# A nanobody against a Bifidobacterium helix-turn-helix regulator

The site on this helix-turn-helix transcriptional regulator from Bifidobacterium adolescentis posed a problem of mixed chemistry. Its largely helical surface placed acidic and basic side chains close together, with nonpolar ones among them, so a binder had to cover the greasy parts while accommodating charges of both signs. All structures and binding effects here were model predictions, and experiments might show something different.

Target sequence: MQIIGYMTSHRKQHLEATDVAREFGYGREHFCRLFRKATGKTFKEFLTDLRLDDACRKLSGSSVSIASIARECGFPDTRALQTAVQRKYGIRAQEYRERYENRN

Starting nanobody (VHH): QVQLQESGGGLVQAGGSLRLSCAASAALSDLFIVGWYRQAPGKERAAAAAALRRGSTFAADSVKGRFTISRDNAKNTVYLQMNSLKPEDTAVYYCAANNEDSPYTPYWGQGTQVTVSS

Residues were numbered sequentially along each chain, not by an antibody scheme. Every edit was made in the binder and compared with the baseline, the best design up to that point.

At the start, the binder's CDR2 lay along the target helix carrying D49, L50, D53 and R57. Binder F32 in CDR1 touched target T8, R11 and L50, while CDR3 met the target's N-terminal helix.

## CDR2 and the helix around target D53

Here's what R54L did in trial 1: it lowered predicted affinity. The binder's CDR2 arginine had packed against target D53, C56 and R57, with a backbone hydrogen bond to D53. The leucine variant could not be placed confidently, so its contacts offered no explanation, and it was dropped.

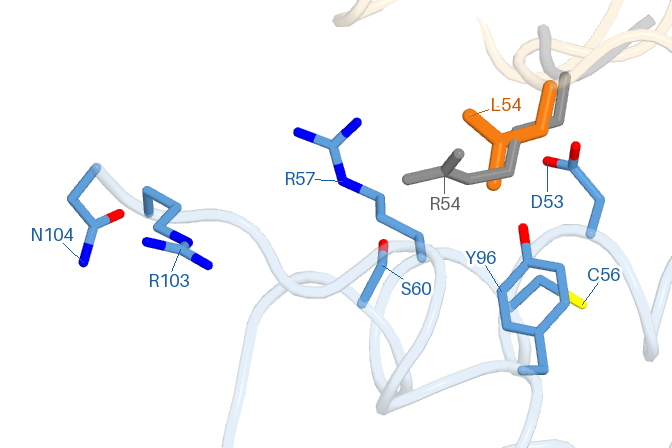
R54L near target D53, C56 and R57, with the old side chain in gray, the new one in orange and target residues in blue. Here and below, any dashes link polar atoms that lie close in one sampled model; only those that persist from model to model count as bonds in the text.

Once L52Y was made in trial 2, the modelled interaction was undermined. Binder L52, also in CDR2, had rested on target D49, L50 and D53. No reliable pose emerged for tyrosine, whose larger, flat ring may have fitted that spot poorly. The baseline stayed unchanged.

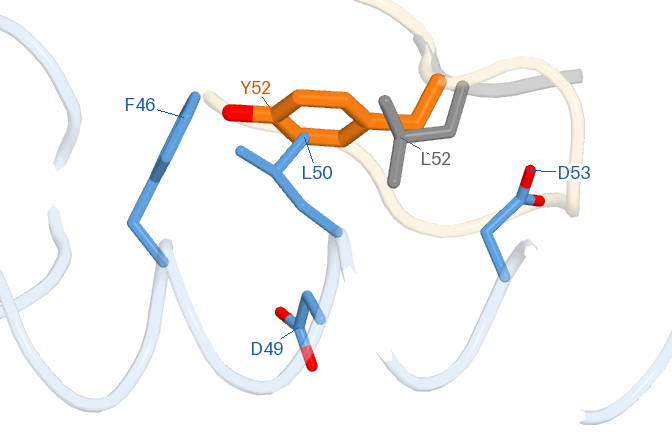
L52Y laid onto the earlier design's pose, beside target F46, D49, L50 and D53.

The R54F variant of trial 3 was predicted to gain affinity. Phenylalanine kept the arginine's contacts with target D53, C56 and R57 and added a backbone hydrogen bond to target Y89. Binder R53 gained a backbone hydrogen bond to target D53, although binder F32 and P103 lost some packing. Removing a positive charge beside target R57 may have helped, but leucine had done that too, so the ring's broad face probably mattered. R54F was carried forward.

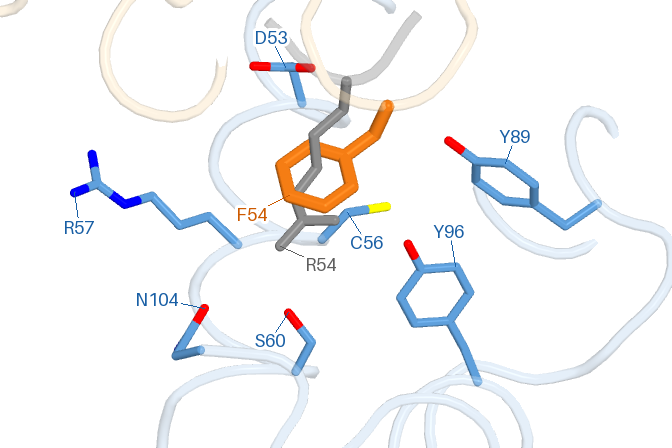
R54F with target D53, C56, R57 and Y89.

## CDR2, CDR3 and the target's N-terminal helix

Trial 4 combined L52A and Y104F, which sharply lowered predicted affinity. Binder L52 had covered target D49, L50 and D53, and binder Y104 in CDR3 had lain against target G5 and Y6. The variant had no trustworthy pose, and this trial could not separate the shortened leucine from the missing hydroxyl. Neither edit was kept.

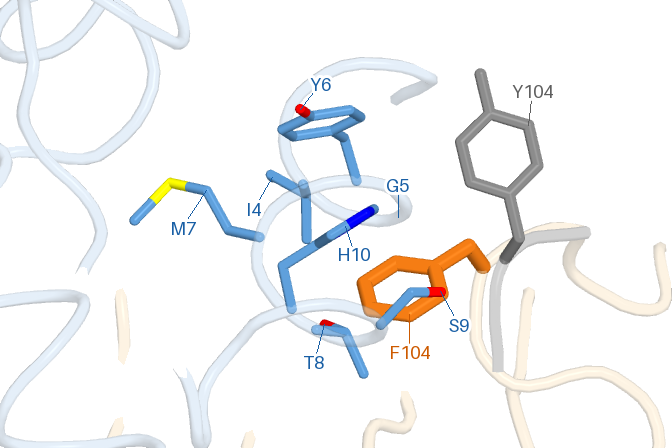
Y104F laid onto the earlier design's pose, near target G5, Y6, S9 and H10.

With Y104E in place in trial 5, the computed interaction was greatly strengthened. Glutamate still packed against target G5 and Y6, and it also reached target S9 and hydrogen-bonded to it. A flexible side chain with a hydrogen-bond acceptor plausibly suited this exposed, polar stretch of helix. Binder F32 also picked up contacts with target R11, L50 and D53, so part of the benefit may have arisen across the interface. Y104E joined the baseline.

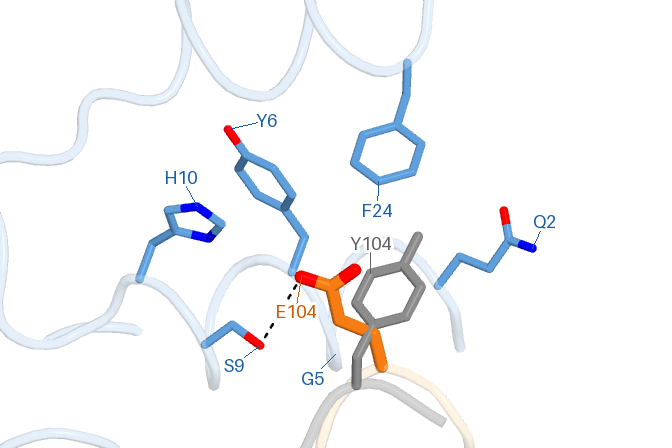
Y104E with target G5, Y6, S9 and H10.

## CDR1 and CDR2 around target L50 and D53

The F32W variant of trial 6 was predicted to lose much of its affinity. Binder F32 had spanned two target helices, touching T8 and R11 on one and L50 and D53 on the other. Tryptophan kept only the T8 and R11 side. Salt bridges from binder R53 to target D54 and from binder E100 to target R11 also disappeared, suggesting that the bulkier ring disturbed its neighbours. It was discarded.

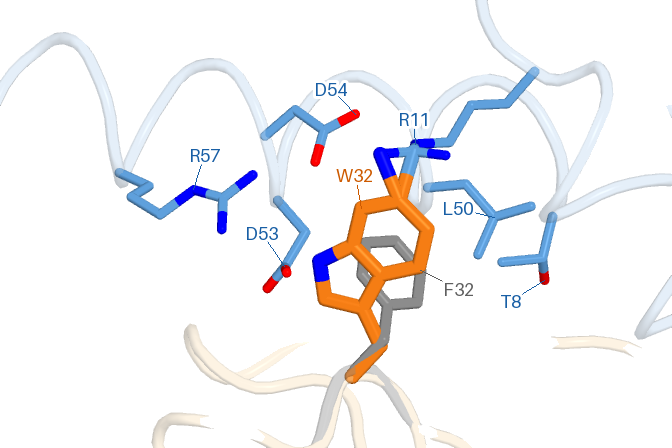
F32W among target T8, R11, L50, D53 and D54.

Here's what F54L did in trial 7: it lowered predicted affinity substantially. Leucine held on to target D53 and C56 but lost the packing on R57 and the backbone hydrogen bond to Y89. Next door, binder R53 gave up its backbone bond and packing with target D53. Together with trial 1, this suggested that hydrophobicity alone was insufficient and that a branched side chain could not replace the flat ring. Binder F54 stayed.

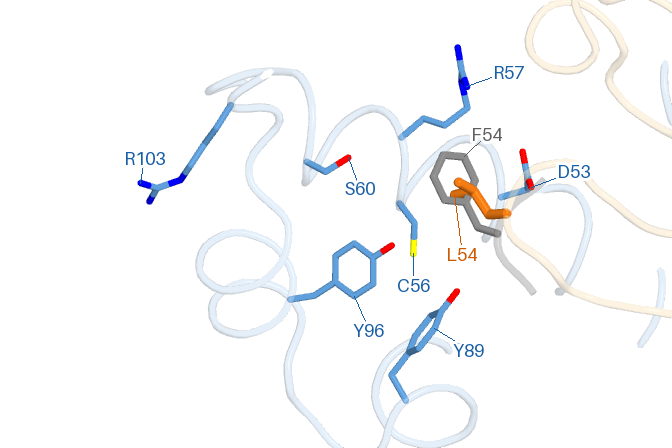
F54L with target D53, C56, R57 and Y89.

Once L52A was made alone in trial 8, the modelled interaction was severely undermined. A methyl group probably could not cover target D49, L50 and D53 as leucine had, though the pose was too uncertain to confirm this. The edit was rejected. It could have accounted for the loss in trial 4, leaving the effect of Y104F unknown.

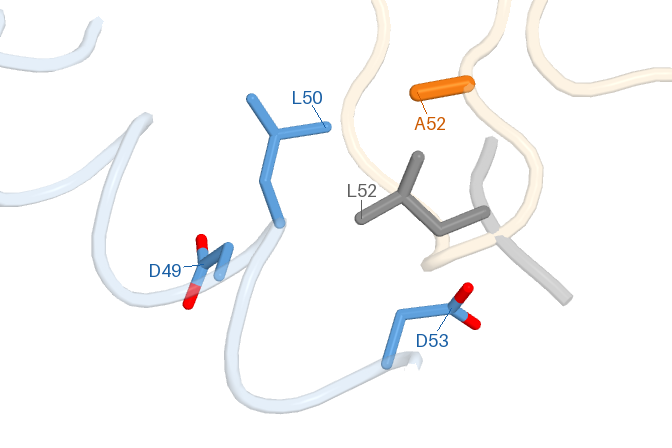
L52A beside target D49, L50 and D53.

The L52S variant of trial 9 was also predicted to lose a great deal of affinity. Again, no dependable pose was found. Serine offered a hydroxyl that might have paired with target D49 or D53, but it lacked leucine's nonpolar surface. With larger and smaller replacements both faring worse, binder L52 appeared to supply a close fit against target L50, and it was retained.

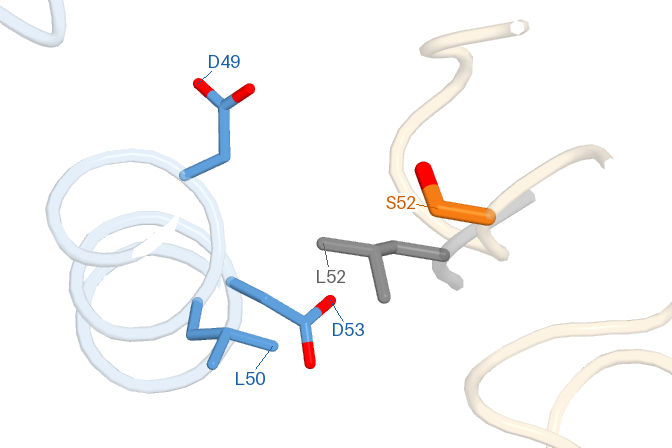
L52S beside target D49, L50 and D53.

In trial 10, F32R lowered predicted affinity. The arginine formed salt bridges with target D53 and D54, but it gave up phenylalanine's packing on target T8 and L50 and sat close to the like charge of target R11. Binder E100 lost its salt bridge to that same residue, while binder S29 gained a backbone hydrogen bond to target R57. The new polar contacts apparently did not repay these costs, and the edit was dropped.

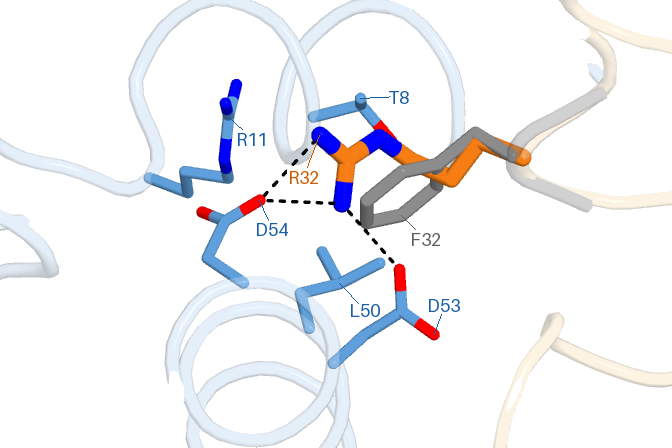
F32R among target T8, R11, L50, D53 and D54.

## CDR3 near the target's N terminus

When P106F was made in trial 11, the computed interaction was strengthened. The CDR3 proline had made no lasting contact with the target, whereas phenylalanine reached target M1. Binder F54 also gained packing against N104 at the target's C terminus. The ring likely extended the interface over nonpolar surface, although removing proline could also have relaxed the loop. P106F was carried forward.

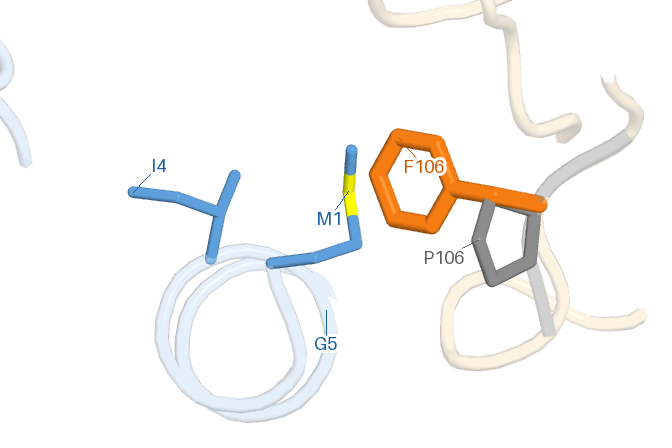
P106F with target M1, I4 and G5.

The T105E variant of trial 12 was predicted to keep roughly the baseline's affinity. Neither threonine nor glutamate at this CDR3 position touched the target consistently, so the added charge seemed to have no partner. Binder F54 lost its contact with target N104 at little apparent cost. The baseline kept its threonine.

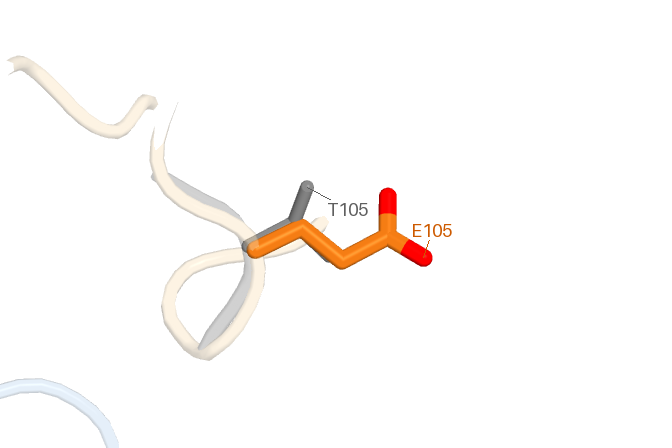
T105E, with no target residue close enough to be drawn.

## The three loops across the centre of the site

Here's what F32G and L52I did together in trial 13: they lowered predicted affinity by a wide margin. Both binder positions lost steady contact with the target, giving up their shared packing on target L50 and D53. Binder R53 lost its backbone bond and packing with target D53, and new contacts, including binder I33 against target I4, did not compensate. Glycine removed a side chain and isoleucine moved a branch toward the backbone, but their effects could not be separated. Both were discarded.

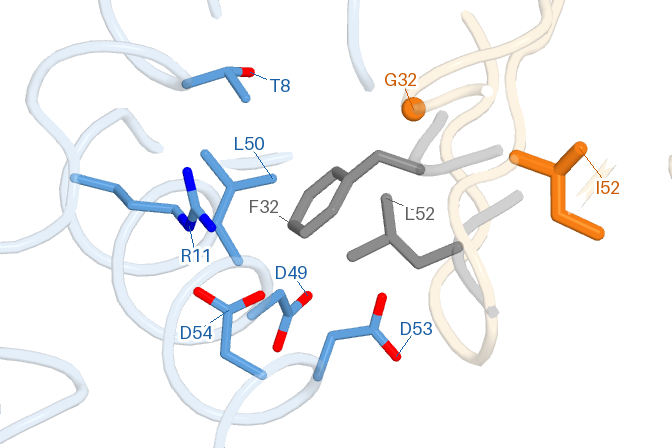
F32G and L52I with target T8, R11, D49, L50 and D53.

Once R53H and S56N were made in trial 14, the modelled interaction was badly undermined. Histidine kept the backbone hydrogen bond to target D53 and added a hydrogen bond to target R57, but lost arginine's salt bridges with target D53 and D54. Asparagine preserved serine's packing on target D49 and gained a hydrogen bond to target K88. The missing salt bridges were a plausible cause, though neither edit was tested alone. The baseline was unchanged.

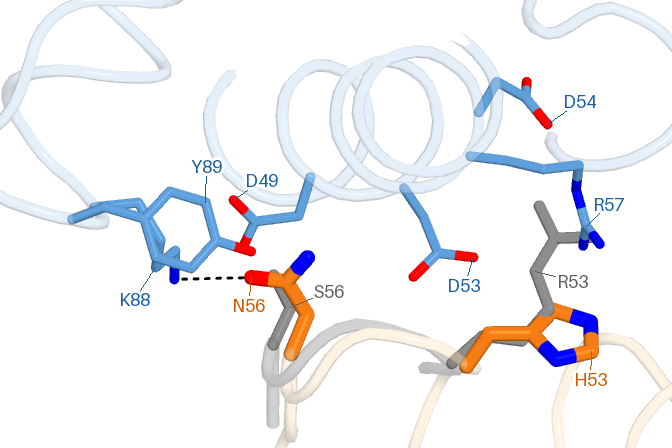
R53H and S56N with target D49, D53, D54, R57 and K88.

The variant of trial 15, carrying F32I and P103H, was predicted to gain affinity. Of phenylalanine's contacts, isoleucine kept only target T8. Histidine merely grazed target G5 and S9, where the CDR3 proline had packed on T8 and S9. The gains lay elsewhere: binder I33 packed on target L50, binder D30 formed a salt bridge with target R57, and binder N98 hydrogen-bonded to target T8. Despite some lost contacts, including binder E100 with target R57, the loops seemed to settle more favorably. Both edits were carried forward, with neither credited alone.

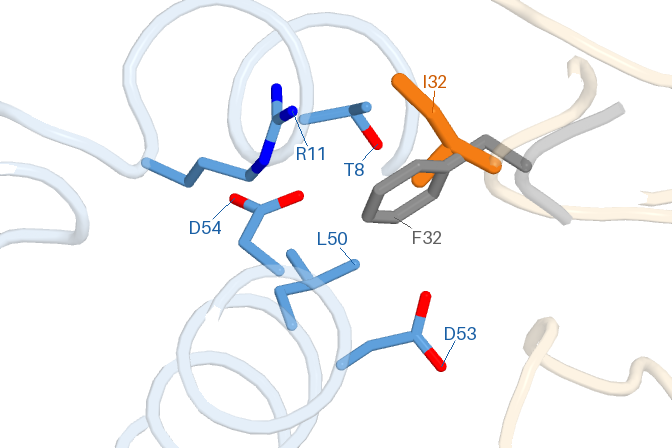
F32I with target T8, R11, L50 and D53.

## The charged patch around target R11 and D54

In trial 16, E100K sharply lowered predicted affinity. Binder E100 in CDR3 had formed a salt bridge with target R11, despite lying near the like charge of target D54. Lysine made no stable contact, as might be expected of a positive charge facing an arginine. The contacts that binder D30, I33 and N98 had just gained were lost, and new backbone hydrogen bonds to target S9 did not make up for them. The edit was rejected.

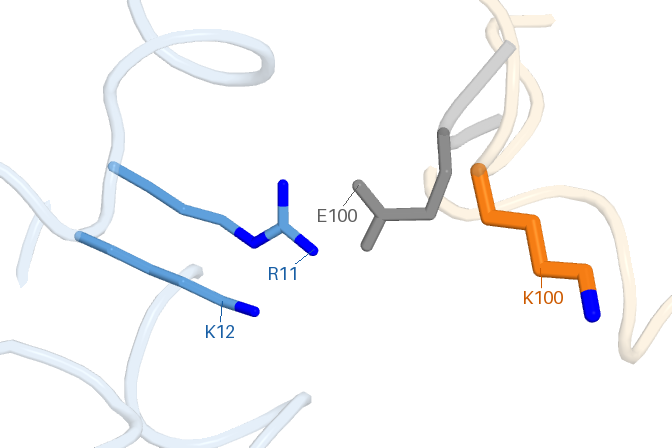
E100K near target R11 and K12.

With E100W in trial 17, the computed interaction was again greatly undermined. Tryptophan only brushed target R11, and binder I33 and N98 lost their contacts with target L50 and T8. Since a neutral residue also fared poorly, repulsion alone could not explain both trials, and the salt bridge itself probably mattered. Binder E100 stayed.

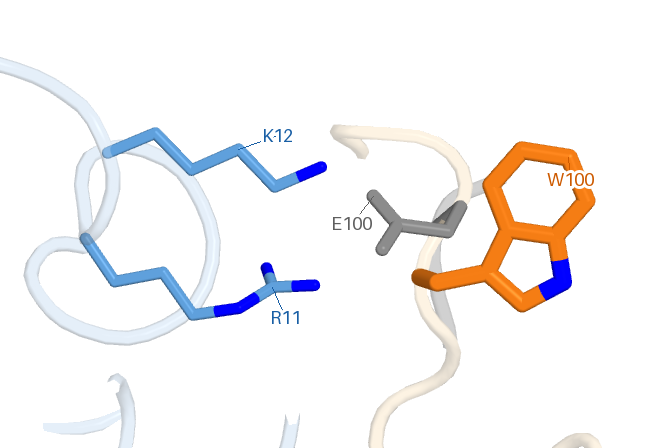
E100W near target R11 and K12.

The R53V variant of trial 18 was predicted to lose much of its affinity. Valine touched only target R57, giving up arginine's salt bridges with target D53 and D54 and its backbone bond to D53. Binder D30 also lost its salt bridge to target R57. As trial 14 had hinted, pairing with the aspartates seemed worth the arginine's closeness to target R11 and R57. The edit was dropped.

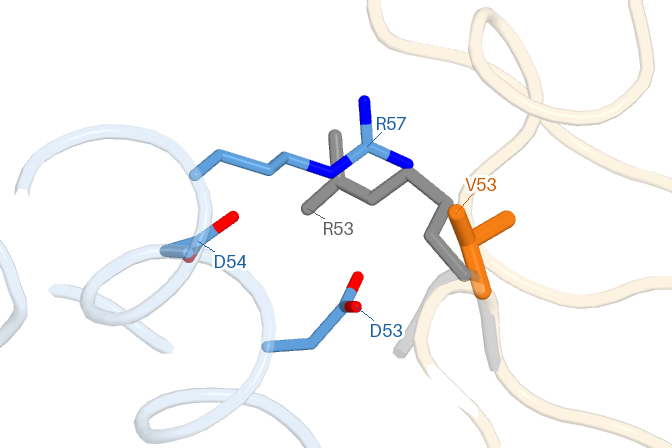
R53V with target D53, D54 and R57.

## What this target wants from a binder

The best design was the baseline from trial 15, carrying F32I, R54F, P103H, Y104E and P106F. Its interface was modelled with confidence, and its predicted binding was far better than that of the starting nanobody.

Final sequence: QVQLQESGGGLVQAGGSLRLSCAASAALSDLIIVGWYRQAPGKERAAAAAALRFGSTFAADSVKGRFTISRDNAKNTVYLQMNSLKPEDTAVYYCAANNEDSHETFYWGQGTQVTVSS

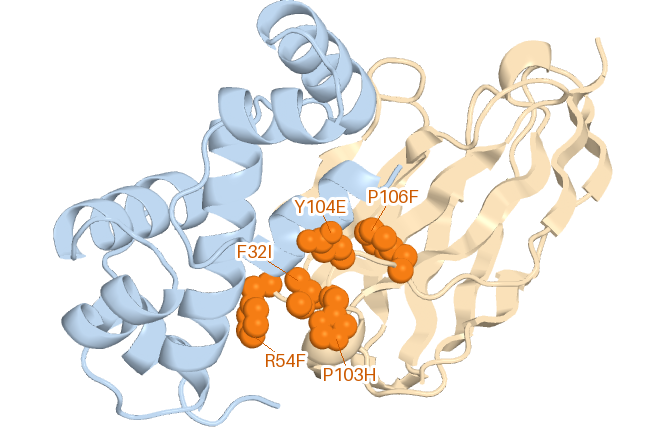
The final complex, with the target in pale blue, the binder in pale orange and side chains that differ from the start as orange spheres.

The predictions favored a CDR2 core with leucine at binder position 52 against target L50, arginine at 53 pairing with target D53 and D54, and an aromatic ring at 54 over target C56 and R57. Beside it, they favored a moderately sized nonpolar residue at binder position 32, either phenylalanine or, together with H103, isoleucine. Binder F58 through D61 provided further packing and backbone hydrogen bonds but were never varied.

In CDR3, they favored glutamate at 100 for target R11, glutamate at 104 along the target's N-terminal helix, and phenylalanine at 106, which finally rested on target I4 and G5. Binder position 105 tolerated an added charge.

They argued against shrinking or enlarging binder L52, putting leucine at 54, placing tryptophan or arginine at 32, and removing the charges of binder R53 and E100.